Mutating a nanobody against a DUF86 protein

The target is a DUF86 domain-containing protein from Thermoproteaceae, possibly just one domain of it: MARIRALAEYAAKLTAYLDGVVKRGYDLADWDDLMAILHALQLQAQALVDAAQRAASLLGEPAQTYAEAGESLFRRGVFDAEDLRLYRSIVGFRNVVVCGYASVDAARVDEILRTGLYRKVLALIDKIARALPDPQ

The starting nanobody, numbered sequentially along its chain, is: QVKLQQSGGGLVQPGGSLRLSCAASESIEGFKSVGWYRQAPGNQRELVATIKGGSTPEYADSVKGRFTISRDNAKNTVYLQMNNLEPGDTAVYYCNLVVLLFYGEDENYWGQGTQVTVSS

All structures here are predicted, and every verdict on binding is computed from their interfaces rather than measured.

What does L101S do, when the binder's Leu101 in CDR3 rests against target Ser89 and makes a backbone hydrogen bond to target Arg108? The candidate is about level by the score, so the starting design remains the reference, the design to beat. Ser101 loses the Ser89 contact but keeps the hydrogen bond, which may be why a small side chain is tolerated.

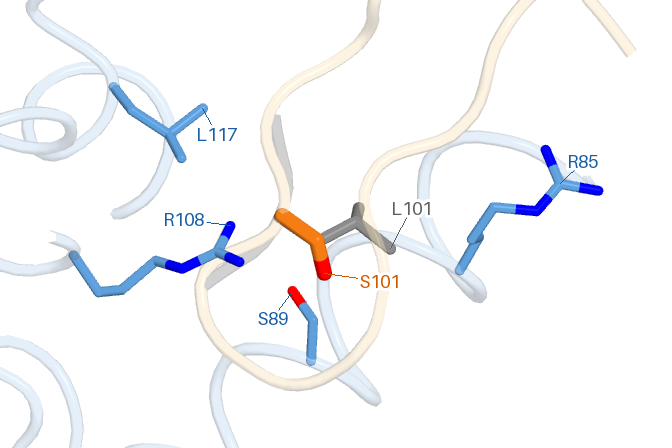
L101S is shown with the old side chain in gray, the new one in orange, and target Arg85, Ser89, Arg108 and Leu117 in blue. These views use one predicted model apiece and draw its polar contacts as dashes; only those that persist from model to model count as bonds in the text.

The binder's Tyr103 lies against target Ser89, Gly92, Phe93 and Val96, so how does Y103H fare? It performs much like the reference in silico and is not kept. His103 no longer reaches Val96 but retains the other contacts, suggesting that a smaller ring can do most of the job.

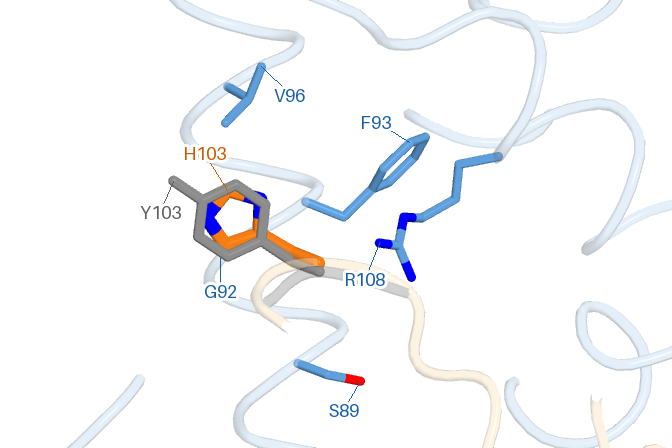
Y103H is shown with target Ser89, Gly92, Phe93 and Val96.

What follows from pairing G53S with L100I, where binder Gly53 has a backbone hydrogen bond to target Arg114 and binder Leu100 touches target Arg108, Glu111, Thr115 and Leu117? Predicted binding is essentially unchanged, and the reference stays. Ser53 preserves the hydrogen bond, while Ile100 trades target Arg108 for Ile112, plausibly an even exchange between similar hydrophobic side chains.

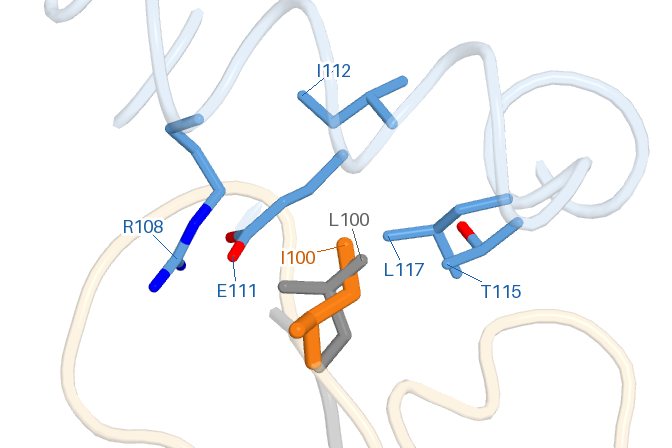
L100I is shown among target Arg108, Glu111, Ile112, Thr115 and Leu117.

How do L101P and Y103G fare together, replacing the leucine beside target Ser89 and the tyrosine over target Gly92, Phe93 and Val96? The candidate is expected to be a weaker binder and is dropped. It cannot be placed reliably on the target. Proline restricts the backbone and glycine removes the ring, so either could be responsible.

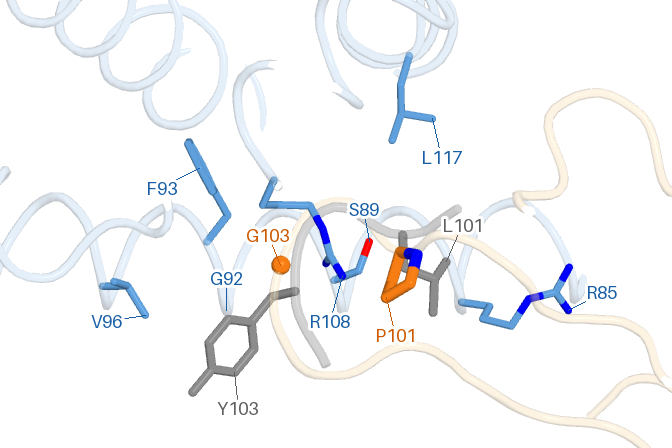
L101P and Y103G are shown near target Arg85, Ser89, Phe93 and Val96.

The binder's Glu107 forms a salt bridge with target Arg85, so what does E107K do? The model rates it about as likely to bind as the reference, which stays. Lys107 still touches Arg85 despite their like charges. New interactions may compensate, including a salt bridge from binder Glu29 to target Arg119 and a backbone hydrogen bond from binder Gln1 to target Glu82.

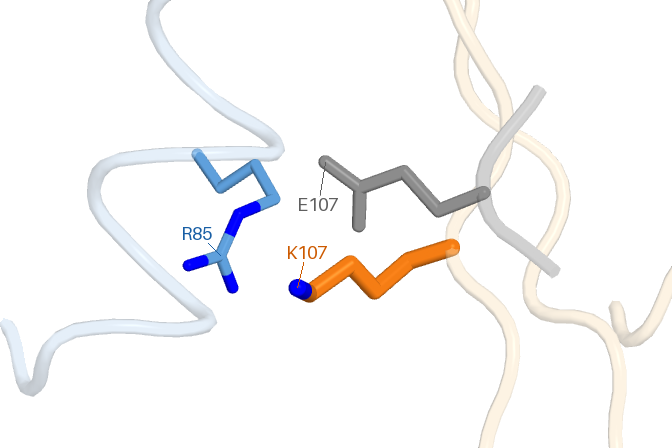
E107K is shown beside target Arg85.

What happens with G104E, at a binder glycine whose backbone hydrogen-bonds to target Arg108? The result is a predicted loss, and glycine stays. No dependable bound arrangement emerges. Although glutamate could in principle pair with arginine, the loop may need glycine's small size or backbone freedom here.

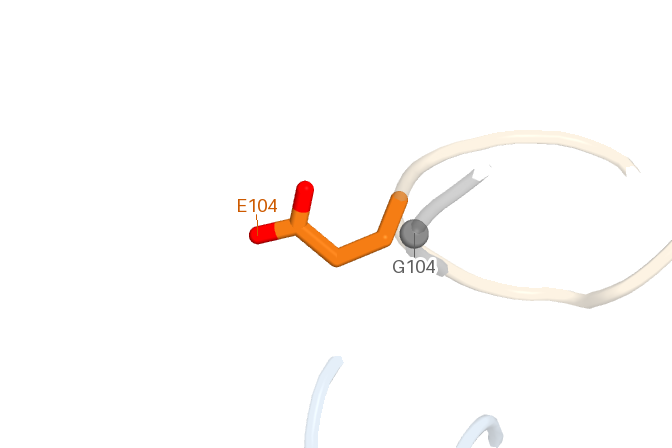
G104E is shown with no target residue near enough to draw.

Does F31V matter, given that the binder's Phe31 in CDR1 only grazes target Thr115? This candidate outperforms the reference in silico and takes its place. Val31 also only grazes Thr115, so the contacts do not explain the gain.

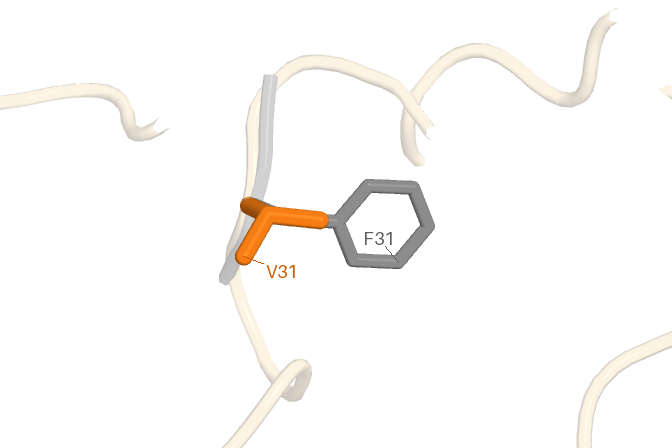
F31V is shown without target residues, as none lies close enough.

What comes of L100F with F102H, when binder Leu100 meets the target around Glu111 and Thr115, and binder Phe102 nestles among target Leu86, Ser89, Ile90, Phe93, Ile112, Leu117 and Val121? The candidate is far less likely to bind, by the model, and is discarded. Its position on the target is uncertain. Polar histidine probably suits that hydrophobic pocket poorly, though a bulkier residue 100 could also interfere.

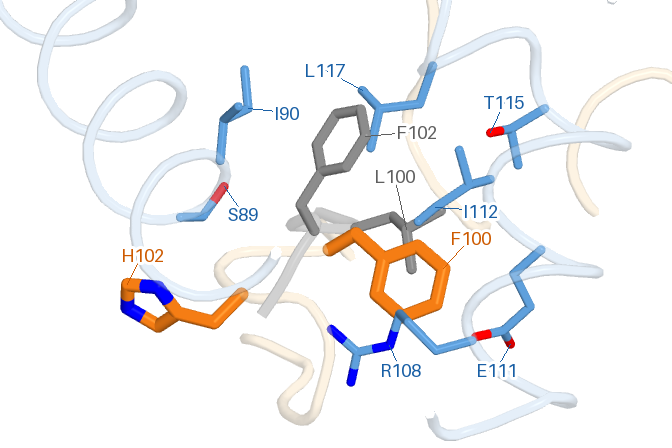
L100F and F102H are laid onto the earlier design's pose, with target Ser89, Ile90, Glu111, Ile112 and Leu117.

How does E26R with P57I compare, given that binder Glu26 forms a salt bridge with target Arg85 but sits against like-charged target Glu82, while binder Pro57 has no lasting target contact? This is a predicted gain, and both mutations join F31V in the reference. Arg26 touches Glu82, lacks the Arg85 bridge and lies near like-charged target Lys120, while Ile57 makes no consistent contact. Relief of the repulsion with Glu82 is a plausible reason, but neither mutation is tested alone.

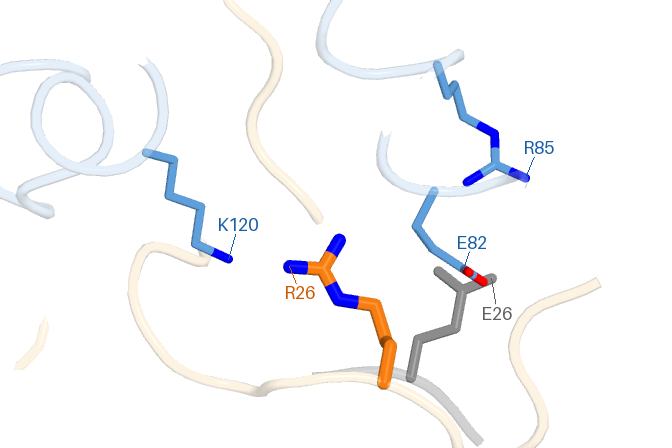
E26R is shown with target Glu82, Arg85 and Lys120.

What is the effect of G104A, which adds just a methyl group to the glycine hydrogen-bonded to target Arg108? The candidate is inferior by the score and is set aside. Ala104 keeps the backbone bond, but binder Tyr103 loses contact with target Ser89, hinting that even a small side chain shifts the loop.

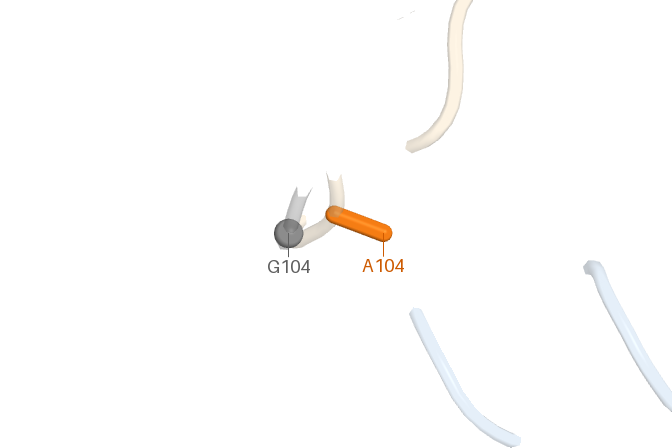
G104A is shown with no target residue in drawing range.

What do S27Y and G30K do, where binder Ser27 brushes target Lys120 and binder Gly30 lightly touches target Thr115, Leu117 and Lys120? They bring a large predicted loss and are not kept. The model finds no convincing placement. Added bulk, or a positive charge near Lys120, may disturb the fit of CDR1.

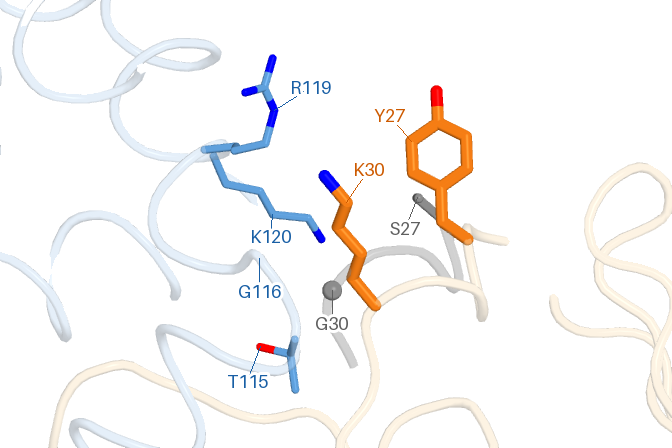
S27Y and G30K are shown with target Thr115, Gly116, Arg119 and Lys120.

How does G53E with Y103N fare, when binder Gly53 now just skims target Arg114 and Thr115, and binder Tyr103 covers target Ser89, Gly92, Phe93 and Val96? The candidate is expected to be a much weaker binder, so the reference holds. There is no trustworthy complex to inspect. Loss of the ring is a likely cause, but its effect cannot be separated from that of the new glutamate.

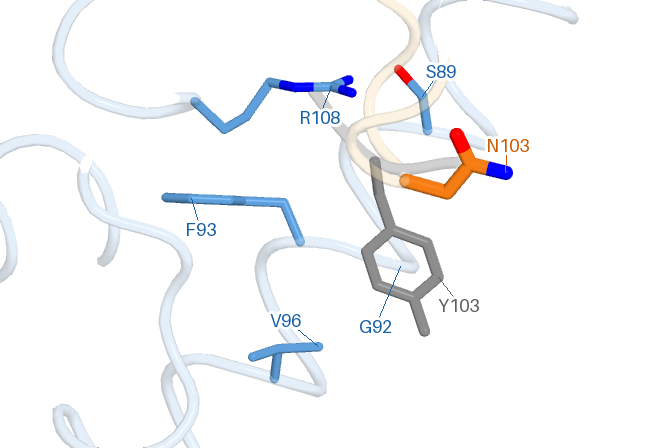
Y103N is laid onto the earlier design's pose beside target Ser89, Gly92, Phe93 and Val96.

What about G104R, which puts a positive side chain on the residue whose backbone bonds to target Arg108? It underperforms in silico and is dropped. The hydrogen bond survives, so the contacts offer no explanation. Since glutamate, alanine and arginine all lose ground, a need for glycine's flexibility or size is more plausible than a charge effect.

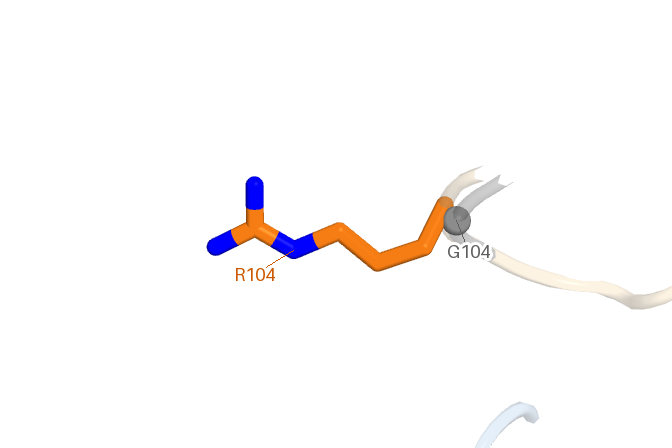
G104R is shown with no target residue close enough to appear.

How does the model respond to Y103D, at the tyrosine lying across target Ser89, Gly92, Phe93 and Val96? It rates the candidate far less likely to bind, and tyrosine stays. No bound position is predicted with confidence. Histidine is tolerated here, so this largely nonpolar patch probably favors a ring over a short, charged group that is costly to take out of water.

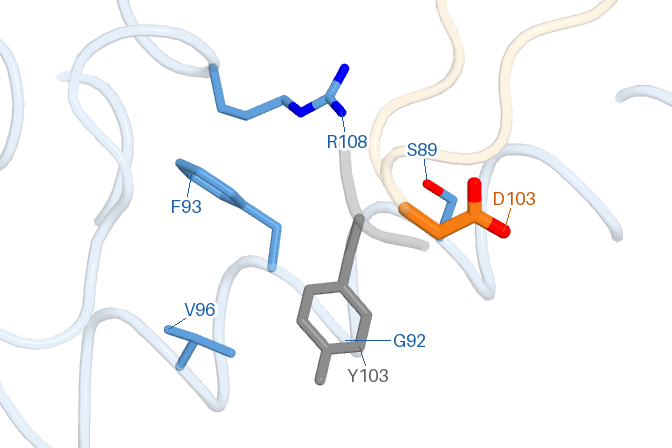
Y103D is shown with target Ser89, Gly92, Phe93 and Val96.

What does S27Y do alone, replacing the serine in light contact with target Lys120? The candidate is inferior by the score and is not adopted. Tyr27 finds no stable contact, and binder Arg26 and Lys32 lose their packing against target Glu82 and Glu111, respectively. Binder Glu29 gains contacts with target Arg119 and Lys120, so CDR1 seems to shift at a net cost. The larger loss with G30K present suggests that the lysine adds harm of its own.

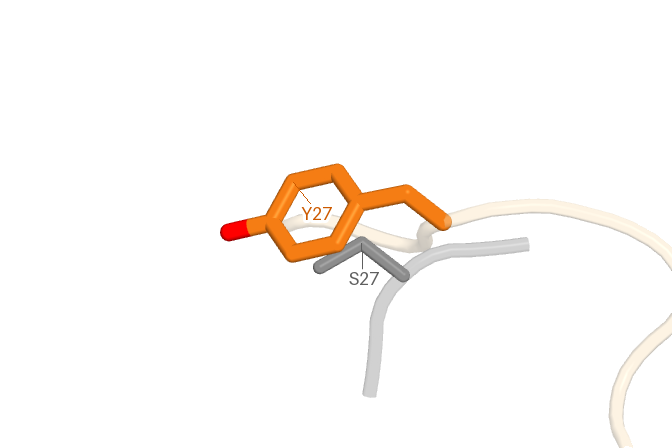
S27Y is shown with the old binder laid onto the new pose and no target residue near enough to draw.

What results from E29Q with L101G, where binder Glu29 makes a backbone hydrogen bond to target Lys120, and binder Leu101 now touches target Leu86 and Ser89 while bonding to Arg108? The pair underperforms by a wide margin in silico and is discarded. Its placement is unreliable. Because serine at 101 is tolerated in the starting design, a loop loosened by glycine or the lost charge at 29 may matter more than the missing leucine contacts.

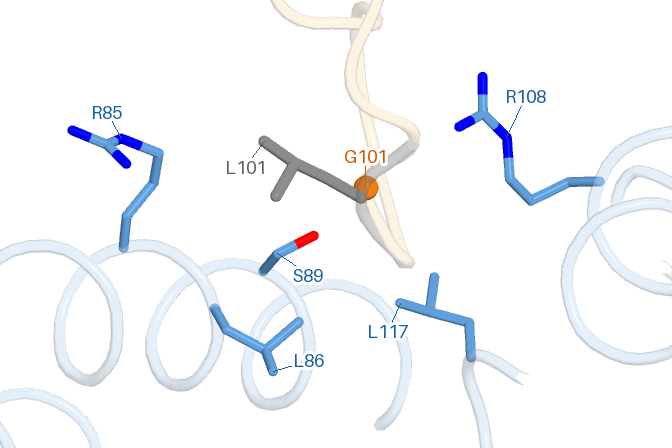
L101G is shown with target Arg85, Leu86, Ser89 and Arg108.

What does L101F do in place of that same leucine, beside target Leu86 and Ser89? The candidate is expected to be a stronger binder and becomes the reference. Phe101 keeps those contacts and the backbone bond to target Arg108, and also reaches target Arg85, although binder Leu100 loses touch with target Ile112. The broader ring probably covers more of the helix surface.

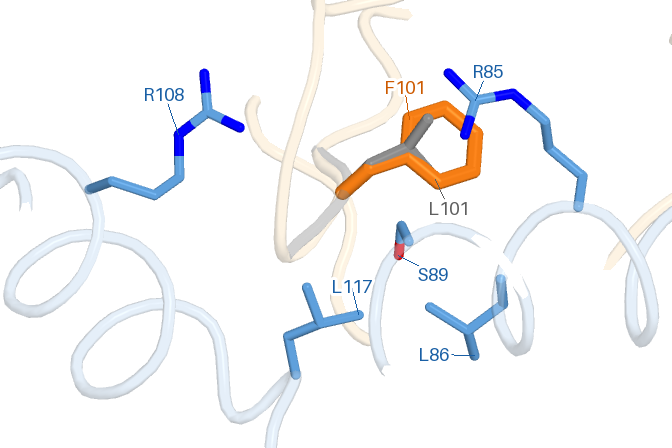
L101F is shown with target Arg85, Leu86, Ser89 and Arg108.

The best design overall carries E26R, F31V, P57I and L101F. It is far superior to the start by the score, and its interface is predicted with moderate confidence. Its sequence is: QVKLQQSGGGLVQPGGSLRLSCAASRSIEGVKSVGWYRQAPGNQRELVATIKGGSTIEYADSVKGRFTISRDNAKNTVYLQMNNLEPGDTAVYYCNLVVLFFYGEDENYWGQGTQVTVSS

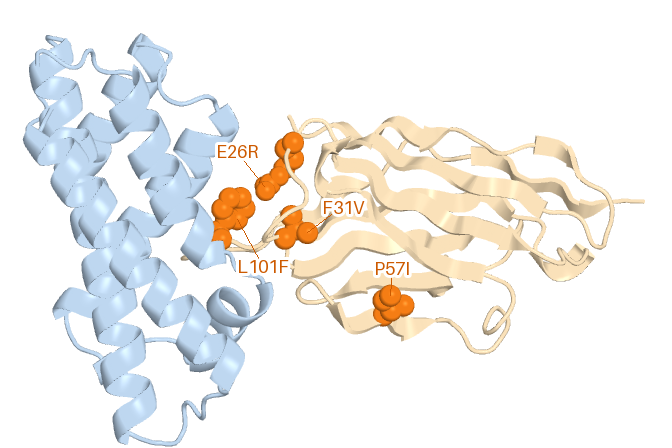
The whole final complex is shown with the target in pale blue, the binder in pale orange, and the side chains of E26R, F31V, P57I and L101F as orange spheres.

The predictions favor a binder whose CDR3 lays hydrophobic and aromatic side chains against the target's helices. Binder Phe102 occupies the pocket around target Leu86, Ile90, Phe93, Ile112, Leu117 and Val121. Beside it, position 100 accepts leucine or isoleucine, 101 does best with phenylalanine, 103 appears to need a ring such as tyrosine or histidine, and 104 prefers glycine to every replacement tried.

Around this core, binder Lys32, Asp106 and Glu107 form predicted salt bridges with target Glu111, Arg108 and Arg85, respectively, although the charge at 107 can be reversed with little effect. The predictions also favor binder Val31, and Arg26 together with Ile57. They disfavor aspartate at 103, a side chain at 104 and tyrosine at 27. Histidine at 102, proline or glycine at 101 and lysine at 30 also warrant caution, though each is seen only alongside another mutation.